# Antibody mutations against a phage protein

The target is a phage protein, its residues written without a prefix: MKKNYRTAYNQLKKLGVTVYEDDDGFRISGEDNYPEVWADYYCEFGGTVLDDFGVNHKINDILEKQGLFAEWENTGVLGVAEL

The starting antibody Fv has heavy (H:) and light (L:) chains, each numbered sequentially: VH: EVKLHQSGAELVNPGASVKISCKAPGYTSTFLAIEWVKQRPGHGLEWIGEIFLSRGTTNYNEKFKDKATFTADTSSNTAYMQLSSLTSDDSAVYYCAKGSLNYWGQGTTVTVSS VL: DIELTQSPSSMYASLGERVTITCKASQDVDDVLNWFQQKPGKSPKTLIYHADELQDGVPSRFSGSGSGQDYSLIISSLEFEDMGIYYCLQGDEKPETFGGGTKLELK

Predicted complex (target, then binder):
């Protein structure tokens, strides 16, 4: 895992986000939303916590600082890729 | 190469406010997190906080949350820091930076008279 | 807040010397550690990020090493233009924090 991915992974994990390491990066759970809502594919919360794609702004901020972004791979999993 | 341009030096009265600008070049097309740093002689460097221009989210160092306010104008790629209720302790050089402090502005000297 | 302790606080070195500056964190910072150089009247300039990655345009005589709580900046052969103040920074936890600085002067 490249250092920018490792940094983002560790910071998300410390924040309480459920993350899954793989060979080249990591993935983010879209199903572990307690006590804080992290990612909601169905966008059930129209509030200020999630972006228009159902991803918490705190996640996006951590990823952006490392030159990364999240993208839904399915209804329960966000993939992480470089910009 | 990304160069950040900050507004010019300020001489201000105690109790006043000042607003410092930090402009990224218009050809900068990527996400921008602008971070702010204070430097006083004998006090080293202090991280004030950051603003994410894409979303307007902010993180403040607790020491500065009642002193500094970040805003941004994404149409001009400009971040702002307002310092309020100025005292002599606020006399410093203030830097903006981006890319996890990889690119720095030239600094803005604020001098609080008295 | 994570405290960074730099050593030495100041030093004298001769041209061509190998210089080592250390930065000790109060807790593990997971390699989220940068090194900066600041010359009088100038903005800081990034030398090293992610503990050991050389910033573009920085001479290869600069290198970084370390992990966990213990990090070092190394100048393999000191040049006249390397005089200035060196700072470490951790970005692992908020607030981000700087070391106290190391002033490097020609002997």
């Amino acid at each position: 895992m490249k250092k920018n991915y490792r940094t983002a992974y560790n910071q998300l994990k410390k924040l309480g986000v459920t993350v899954y390491e793989d060979d080249d990066g990591f993935r983010i759970s879209g199903e572990d939303n307690y006590p804080e809502v992290w990612a909601d594919y169905y966008c059930e919360f129209g509030g200020t916590v999630l972006d228009d794609f159902g991803v918490n702004h705190k996640i996006n901020d951590i990823l952006e600082k490392q030159g990364l972004f999240a993208e839904w791979e399915n209804t329960g999993v966000l993939g992480v890729a470089e910009l | 190469e990304v160069k950040l341009h900050q507004s010019g030096a300020e001489l201000v009265n105690p109790g006043a406010s000042v607003k410092i600008s930090c402009k990224a070049p218009g050809y900068t097309s990527t996400f921008l997190a602008i971070e702010w740093v204070k430097q006083r002689p004998g006090h080293g460097l202090e991280w004030i906080g950051e603003i994410f221009l894409s979303r307007g989210t902010t993180n403040y160092n607790e020491k500065f949350k009642d002193k500094a306010t970040f805003t941004a104008d994404t149409s001009s790629n400009t971040a702002y820091m307002q310092l309020s209720s100025l005292t002599s302790d606020d006399s410093a050089v203030y830097y903006c930076a981006k890319g996890s402090l990889n690119y720095w502005g030239q600094g803005t000297t604020v001098t609080v008279s008295s | 807040d994570i405290e960074l302790t730099q050593s030495p606080s100041s030093m004298y070195a001769s041209l061509g010397e190998r210089v080592t500056i250390t930065c000790k964190a109060s807790q593990d910072v997971d390699d989220v550690l940068n090194w900066f150089q600041q010359k009088p009247g100038k903005s800081p300039k990034t030398l090293i990020y992610h503990a050991d990655e050389l910033q573009d345009g920085v001479p290869s005589r600069f290198s970084g090493s370390g992990s966990g709580q213990d990090y070092s900046l190394i100048i393999s052969s000191l040049e006249f233009e390397d005089m200035g103040i060196y700072y470490c920074l951790q970005g692992d936890e908020k607030p981000e924090t700087f070391g106290g600085g190391t002033k490097l002067e020609l002997k």

All structures and effects here are computed rather than measured, and come from comparing predicted interfaces.

## CDR-H3 and the target's lysines

Does H:L101F make the starting design a better or a worse predicted binder? A better one. Neither leucine nor phenylalanine at this CDR-H3 position makes steady contact with the target, so contacts do not explain the gain. The variant becomes the parent, the best design so far and the basis of the next trial.

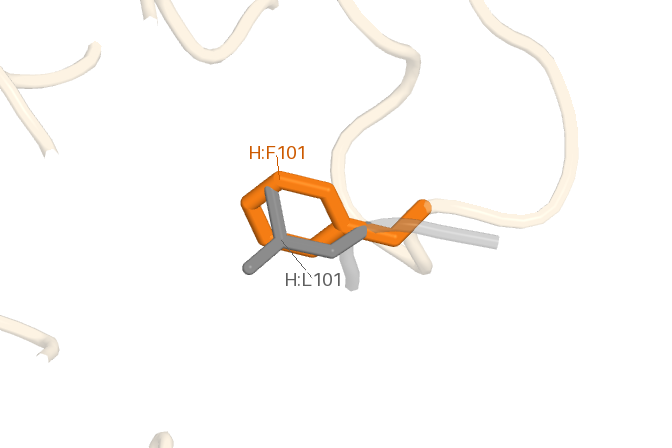
H:L101F has no target residue near enough to draw; close-ups show old side chains in gray, new ones in orange and target residues in blue. The close-ups each come from a single predicted structure, whose polar contacts are dashed; the text counts only contacts that most of the models share.

With H:E50L + H:T57V + L:D31S, is predicted binding tightened or loosened? Greatly loosened. In the parent, H:E50 forms a salt bridge with K65, H:T57 packs against H57 and hydrogen-bonds to D61, and L:D31 pairs with K3. The replacements remove two charges and a hydroxyl, which may be why the variant cannot be placed reliably on the target. The parent stays.

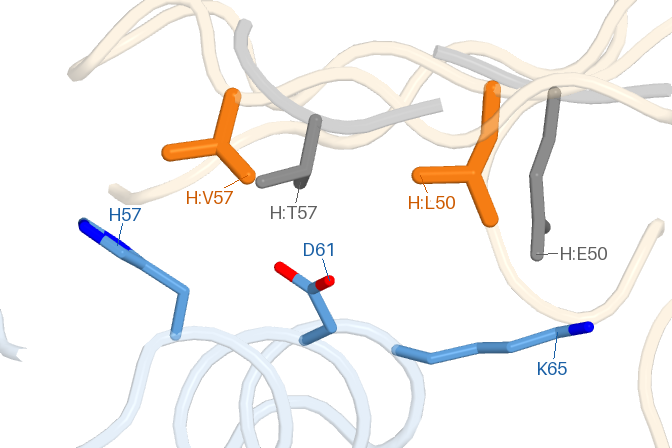
H:T57V and H:E50L, with target H57, D61 and K65.

Is the H:G99K + L:D31E + L:D92Q variant expected to keep, gain or lose binding? It is likely to lose a great deal, and its binding position is uncertain. H:G99 grazes K65, so a lysine there could bring both crowding and repulsion. L:D31E lengthens a partner of K3, while L:D92Q neutralizes a partner of K14. This trial cannot separate their effects, and the set is dropped.

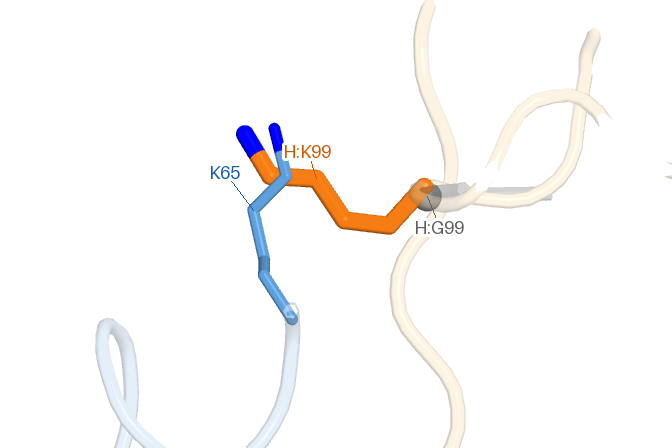
H:G99K, laid onto the parent's pose, with target K65.

## CDR-H2 and the patch around D61

Would H:L32R + H:S54H + H:R55N give a better or a worse predicted binder? A far worse one, with no dependable pose. In the parent, H:L32 hydrogen-bonds to E64 through its backbone, and H:S54 just brushes that residue. H:R55 lies against H57 and N60 and forms salt bridges with D61 and E64. Short, neutral asparagine cannot reproduce those bridges, although the two bulkier substitutions could also be responsible.

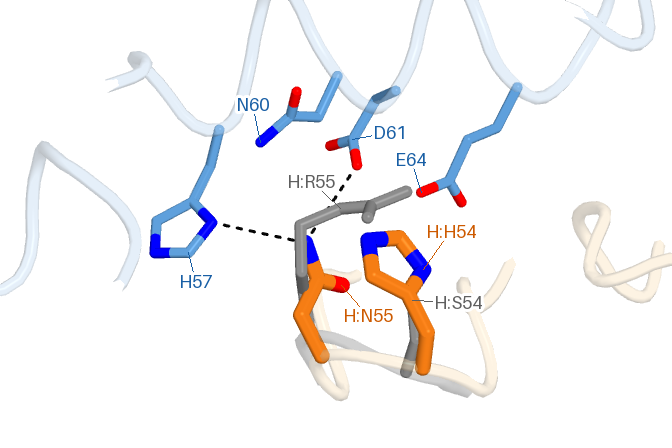
H:R55N and H:S54H, with target H57, N60, D61 and E64.

Does H:T57D + L:D52G tighten or loosen modelled binding? It loosens it sharply, by the look of it. Threonine's hydrogen bond to D61 gives way to an aspartate pressed against that same acid, putting like charges together. In CDR-L2, glycine gives up the salt bridge with K3 and scarcely reaches it. Both changes plausibly hurt, and new packing of L:D30 against N10 does not make up the loss.

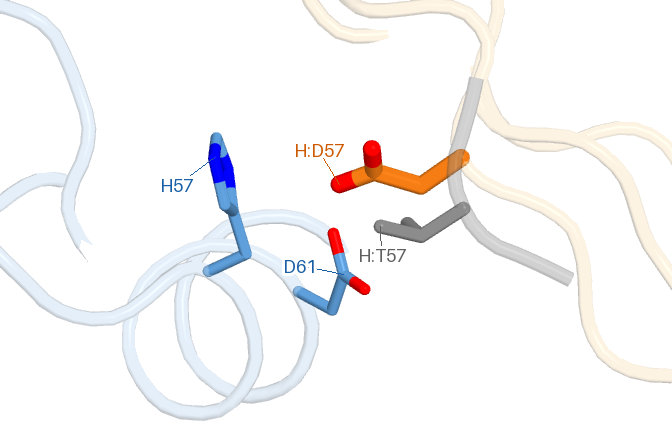
H:T57D, with target H57 and D61.

Should H:R55Q be expected to keep, gain or lose binding? It is likely to lose heavily, and no convincing complex emerges. Glutamine can form hydrogen bonds but lacks the charge that pairs with D61 and E64. Since this is the only mutation, it appears that this particular parent depends on the arginine, which is retained.

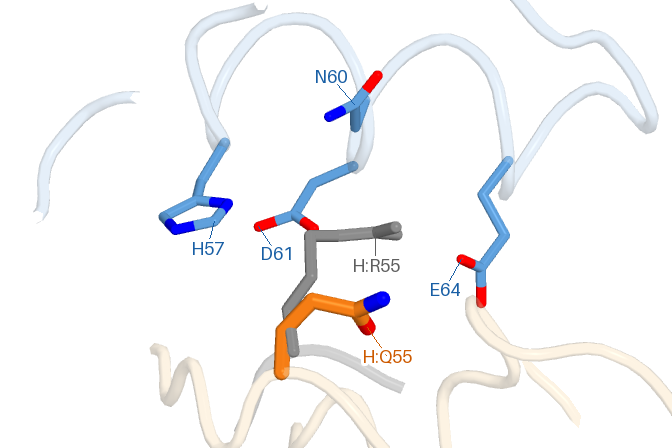
H:R55Q, laid onto the parent's pose, with target H57, N60, D61 and E64.

Is H:R55H + L:E96W predicted to make a better or a worse binder? A much worse one, without a settled pose. Histidine is shorter than arginine and mostly neutral, so it is a poor substitute in the bridges to D61 and E64. In CDR-L3, a bulky tryptophan replaces an acid that pairs with K65. Either change could account for the result.

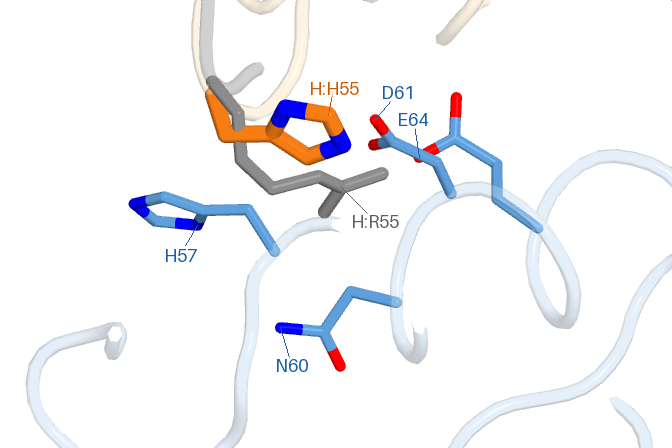
H:R55H, laid onto the parent's pose, with target H57, N60, D61 and E64.

## CDR-L3 and the surroundings of K65

With L:E93L, does predicted binding tighten or loosen? Seemingly neither. The glutamate has no lasting target contact in this parent, and leucine makes none either, which fits the indifference to charge here. The mutation is not carried forward.

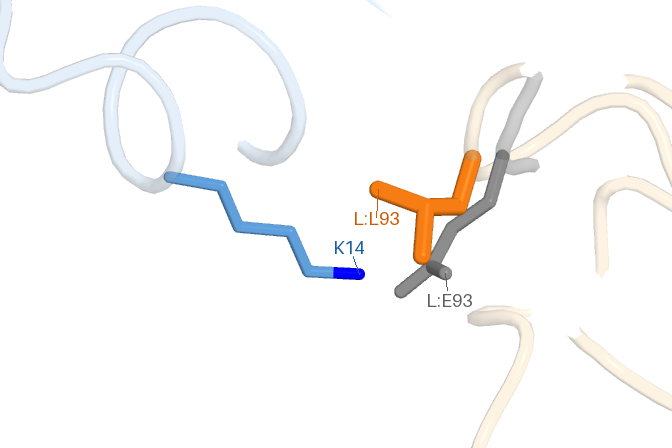
L:E93L, with target K14.

Will H:F52L + H:G99F + L:D52E keep, gain or lose binding in the prediction? It is likely to lose much of it, and the pose becomes unreliable. The ring of H:F52 rests on D61 and K65, and leucine offers less surface. H:G99F adds a ring where glycine only skims K65, and L:D52E lengthens an acid already paired with K3. Poorer fit is a reasonable guess, but no single mutation can be blamed.

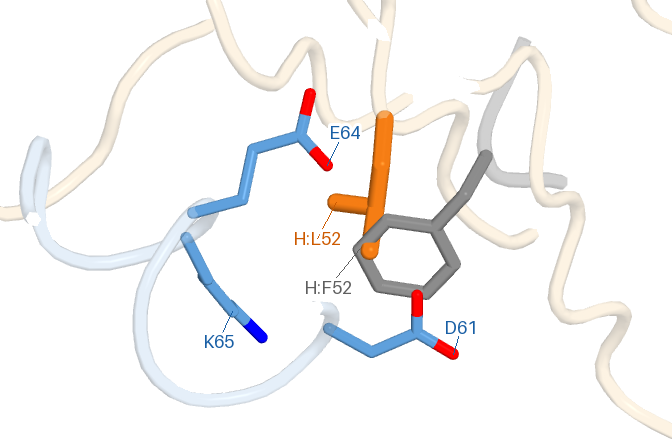
H:F52L, with target D61, E64 and K65.

Does H:E35L + L:D52P yield a better or a worse modelled binder? A far worse one, with no trustworthy placement. H:E35 in CDR-H1 forms a salt bridge with K65, and L:D52 forms one with K3. Each lysine loses an acidic partner, a likely cost, and proline may also distort CDR-L2.

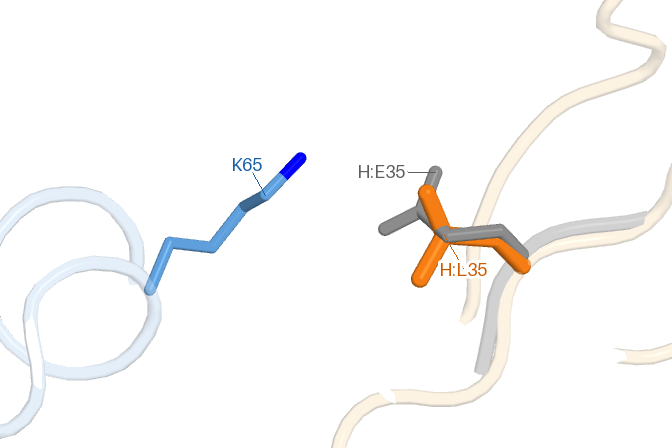
H:E35L, laid onto the parent's pose, with target K65.

Is predicted binding tightened or loosened by L:D92Q alone? Neither, it seems. The salt bridge with K14 goes, but glutamine hydrogen-bonds to Q11, and neighbouring L:E93 now pairs with K14, apparently compensating. This suggests that the earlier loss with H:G99K + L:D31E + L:D92Q involved at least one of the other two mutations. The parent is unchanged.

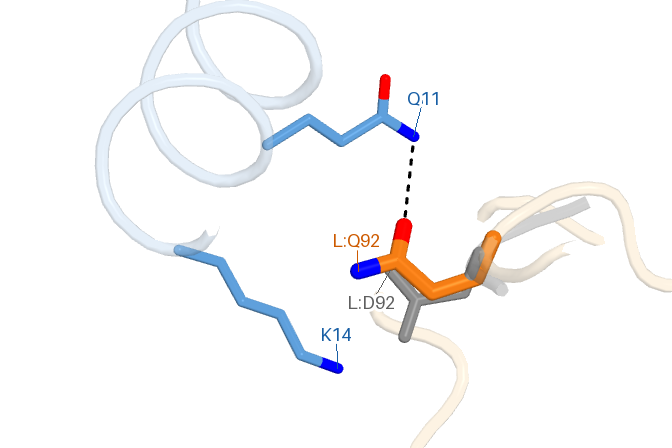
L:D92Q, with target Q11 and K14.

Is H:L32Y + H:R55Q + H:S100L expected to keep, gain or lose binding? It is likely to gain, and becomes the parent. H:Y32 gives up the backbone hydrogen bond to E64 and only grazes it. H:Q55 trades salt bridges for hydrogen bonds to H57, N60 and D61, still packing against the first two. H:L100 rests on K65, where serine had no steady contact.

H:R55Q alone fared very badly, so its companions evidently change the outcome. The new packing on K65 may steady the complex enough for a neutral side chain to serve at H:55, but H:S100L is never tested alone.

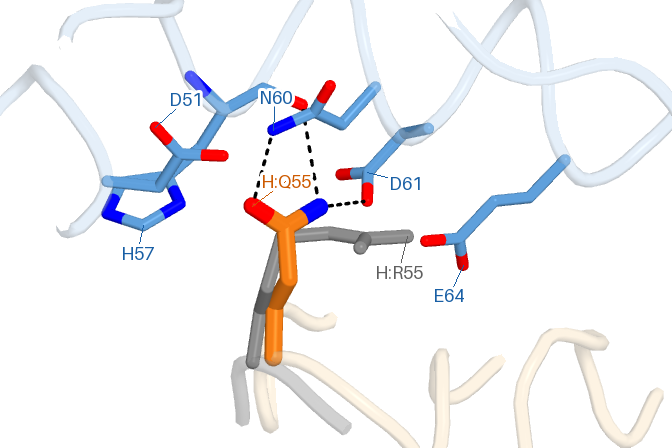
H:R55Q, with target D51, H57, N60, D61 and E64.

Does H:L100Q + L:E96N turn this parent into a better or a worse predicted binder? A far worse one, whose pose is in doubt. Both mutations bear on K65: one swaps the leucine packed against it for a polar amide, and the other removes a salt bridge. Lysine has a hydrocarbon stem and a charged tip, and this pair probably weakens the hold on both. The parent stays.

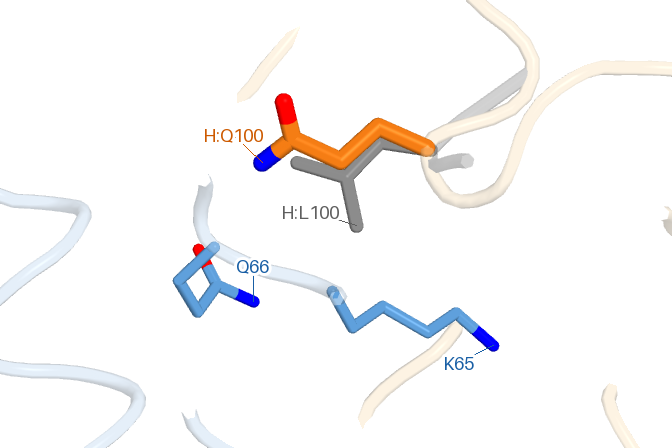
H:L100Q, laid onto the parent's pose, with target K65 and Q66.

## The regions around K3, Q11 and E64

With H:F52K + L:H50W + L:G91N, is modelled binding tightened or loosened? Strongly loosened, with no clear binding arrangement. H:F52K puts a positive charge where a ring lay against D61 and K65. L:H50 packs against K3 and N4, with a backbone hydrogen bond to K3 and another hydrogen bond to Q66, a niche that tryptophan may overfill. L:G91N adds bulk beside Q11. Their separate costs are unknown.

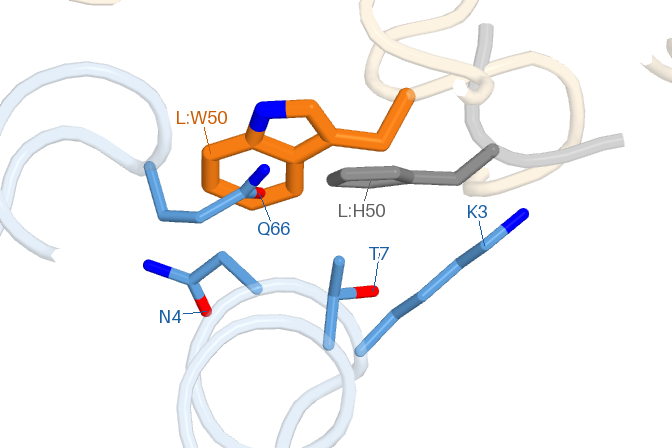
L:H50W, with target K3, N4, T7 and Q66.

Should H:F31R + L:D92E keep, gain or lose predicted binding? It is likely to gain substantially, and becomes the parent. H:R31 keeps phenylalanine's packing against E64 and also reaches L83. Its charge may suit the acidic surroundings, though no salt bridge appears. The longer L:E92 keeps the bridge to K14 while adding a hydrogen bond to Q11.

Nearby, H:Q55 gains packing and a hydrogen bond with E64, losing its packing on H57 and its bond to D61, while H:T57 now packs against D61. The credit belongs to the pair of mutations.

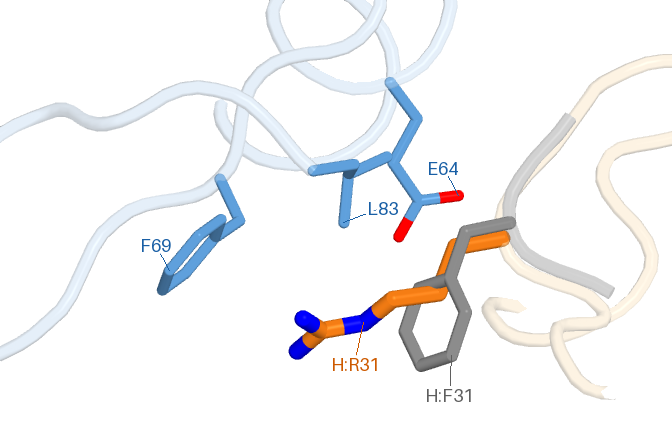
H:F31R, with target E64, F69 and L83.

Is H:G99E expected to make a better or a worse binder? A much worse one. An acid near K65 might seem attractive, but glutamate makes no steady target contact where glycine lightly touched the lysine, and H:T57 loses its packing against H57. These small changes hardly explain so large a loss. CDR-H3 may need glycine's small size or flexibility, which would also fit the trials containing H:G99K and H:G99F. Glycine stays.

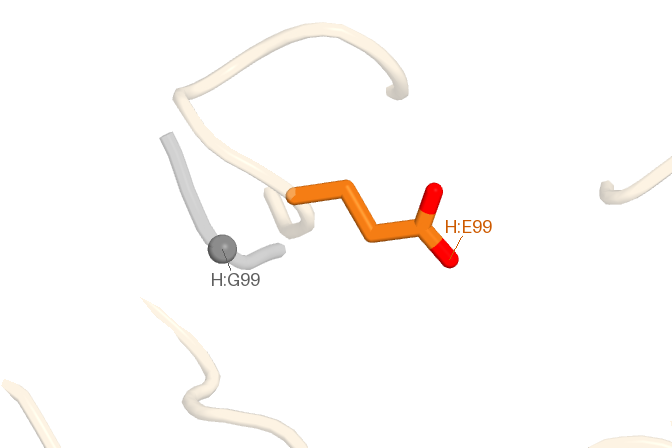
H:G99E, with no target residue near enough to draw.

Does H:Q55R + L:E53S + L:E96L tighten or loosen predicted binding? It loosens it greatly, leaving no credible pose. Arginine replaces a glutamine hydrogen-bonded to H57, N60 and E64, serine shortens a side chain resting on K3, and leucine removes a salt bridge to K65. Arginine served in earlier parents, so the light-chain changes are the likelier cause, though none is isolated. The set is dropped.

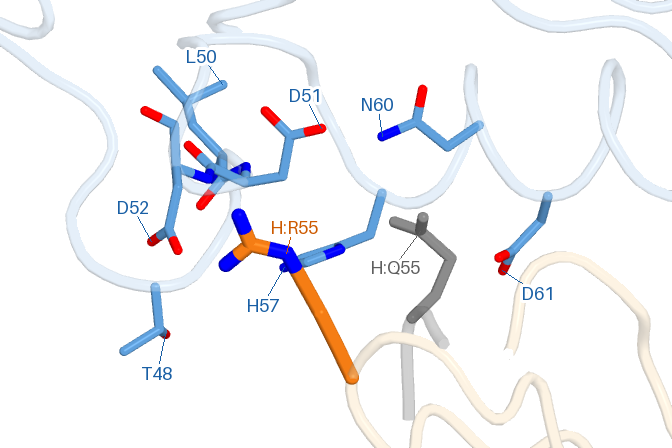
H:Q55R, laid onto the parent's pose, with target residues including H57, N60 and D61.

## What this target asks of a binder

The best design carries H:F31R + H:L32Y + H:R55Q + H:S100L + H:L101F + L:D92E. It has a confidently modelled interface and is predicted to bind far better than the start: VH: EVKLHQSGAELVNPGASVKISCKAPGYTSTRYAIEWVKQRPGHGLEWIGEIFLSQGTTNYNEKFKDKATFTADTSSNTAYMQLSSLTSDDSAVYYCAKGLFNYWGQGTTVTVSS VL: DIELTQSPSSMYASLGERVTITCKASQDVDDVLNWFQQKPGKSPKTLIYHADELQDGVPSRFSGSGSGQDYSLIISSLEFEDMGIYYCLQGEEKPETFGGGTKLELK

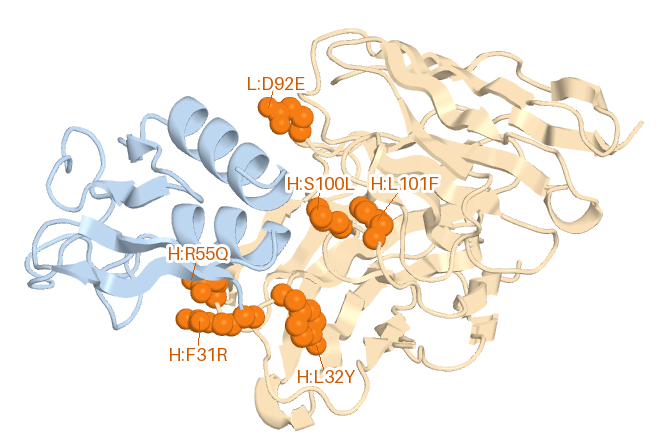
The final complex, with the target pale blue, the binder pale orange and side chains that differ from the start as orange spheres.

The predictions favor surrounding K65 with acids at H:35, H:50 and L:96, and with hydrophobic packing from H:F52 and H:L100. Every variant that removes one of those acids fares far worse, although each carries other mutations too. At K3, they favor keeping the acids L:D31 and L:D52, along with the packing of L:H50 and L:E53.

Around H57, N60, D61 and E64, the preference is for hydrogen-bond donors: threonine at H:57, and at H:55 either arginine or, in the company of H:Y32 and H:L100, glutamine. Arginine at H:31 and glutamate at L:92 are favored together, reaching E64 and L83 on one side and Q11 and K14 on the other. Phenylalanine is preferred to leucine at H:101, without a contact to explain it.

The predictions argue against replacing H:G99, placing an acid against D61 or stripping K65 and K3 of their partners. They leave more freedom at L:92 and L:93, where single neutral substitutions change little in the parent tested.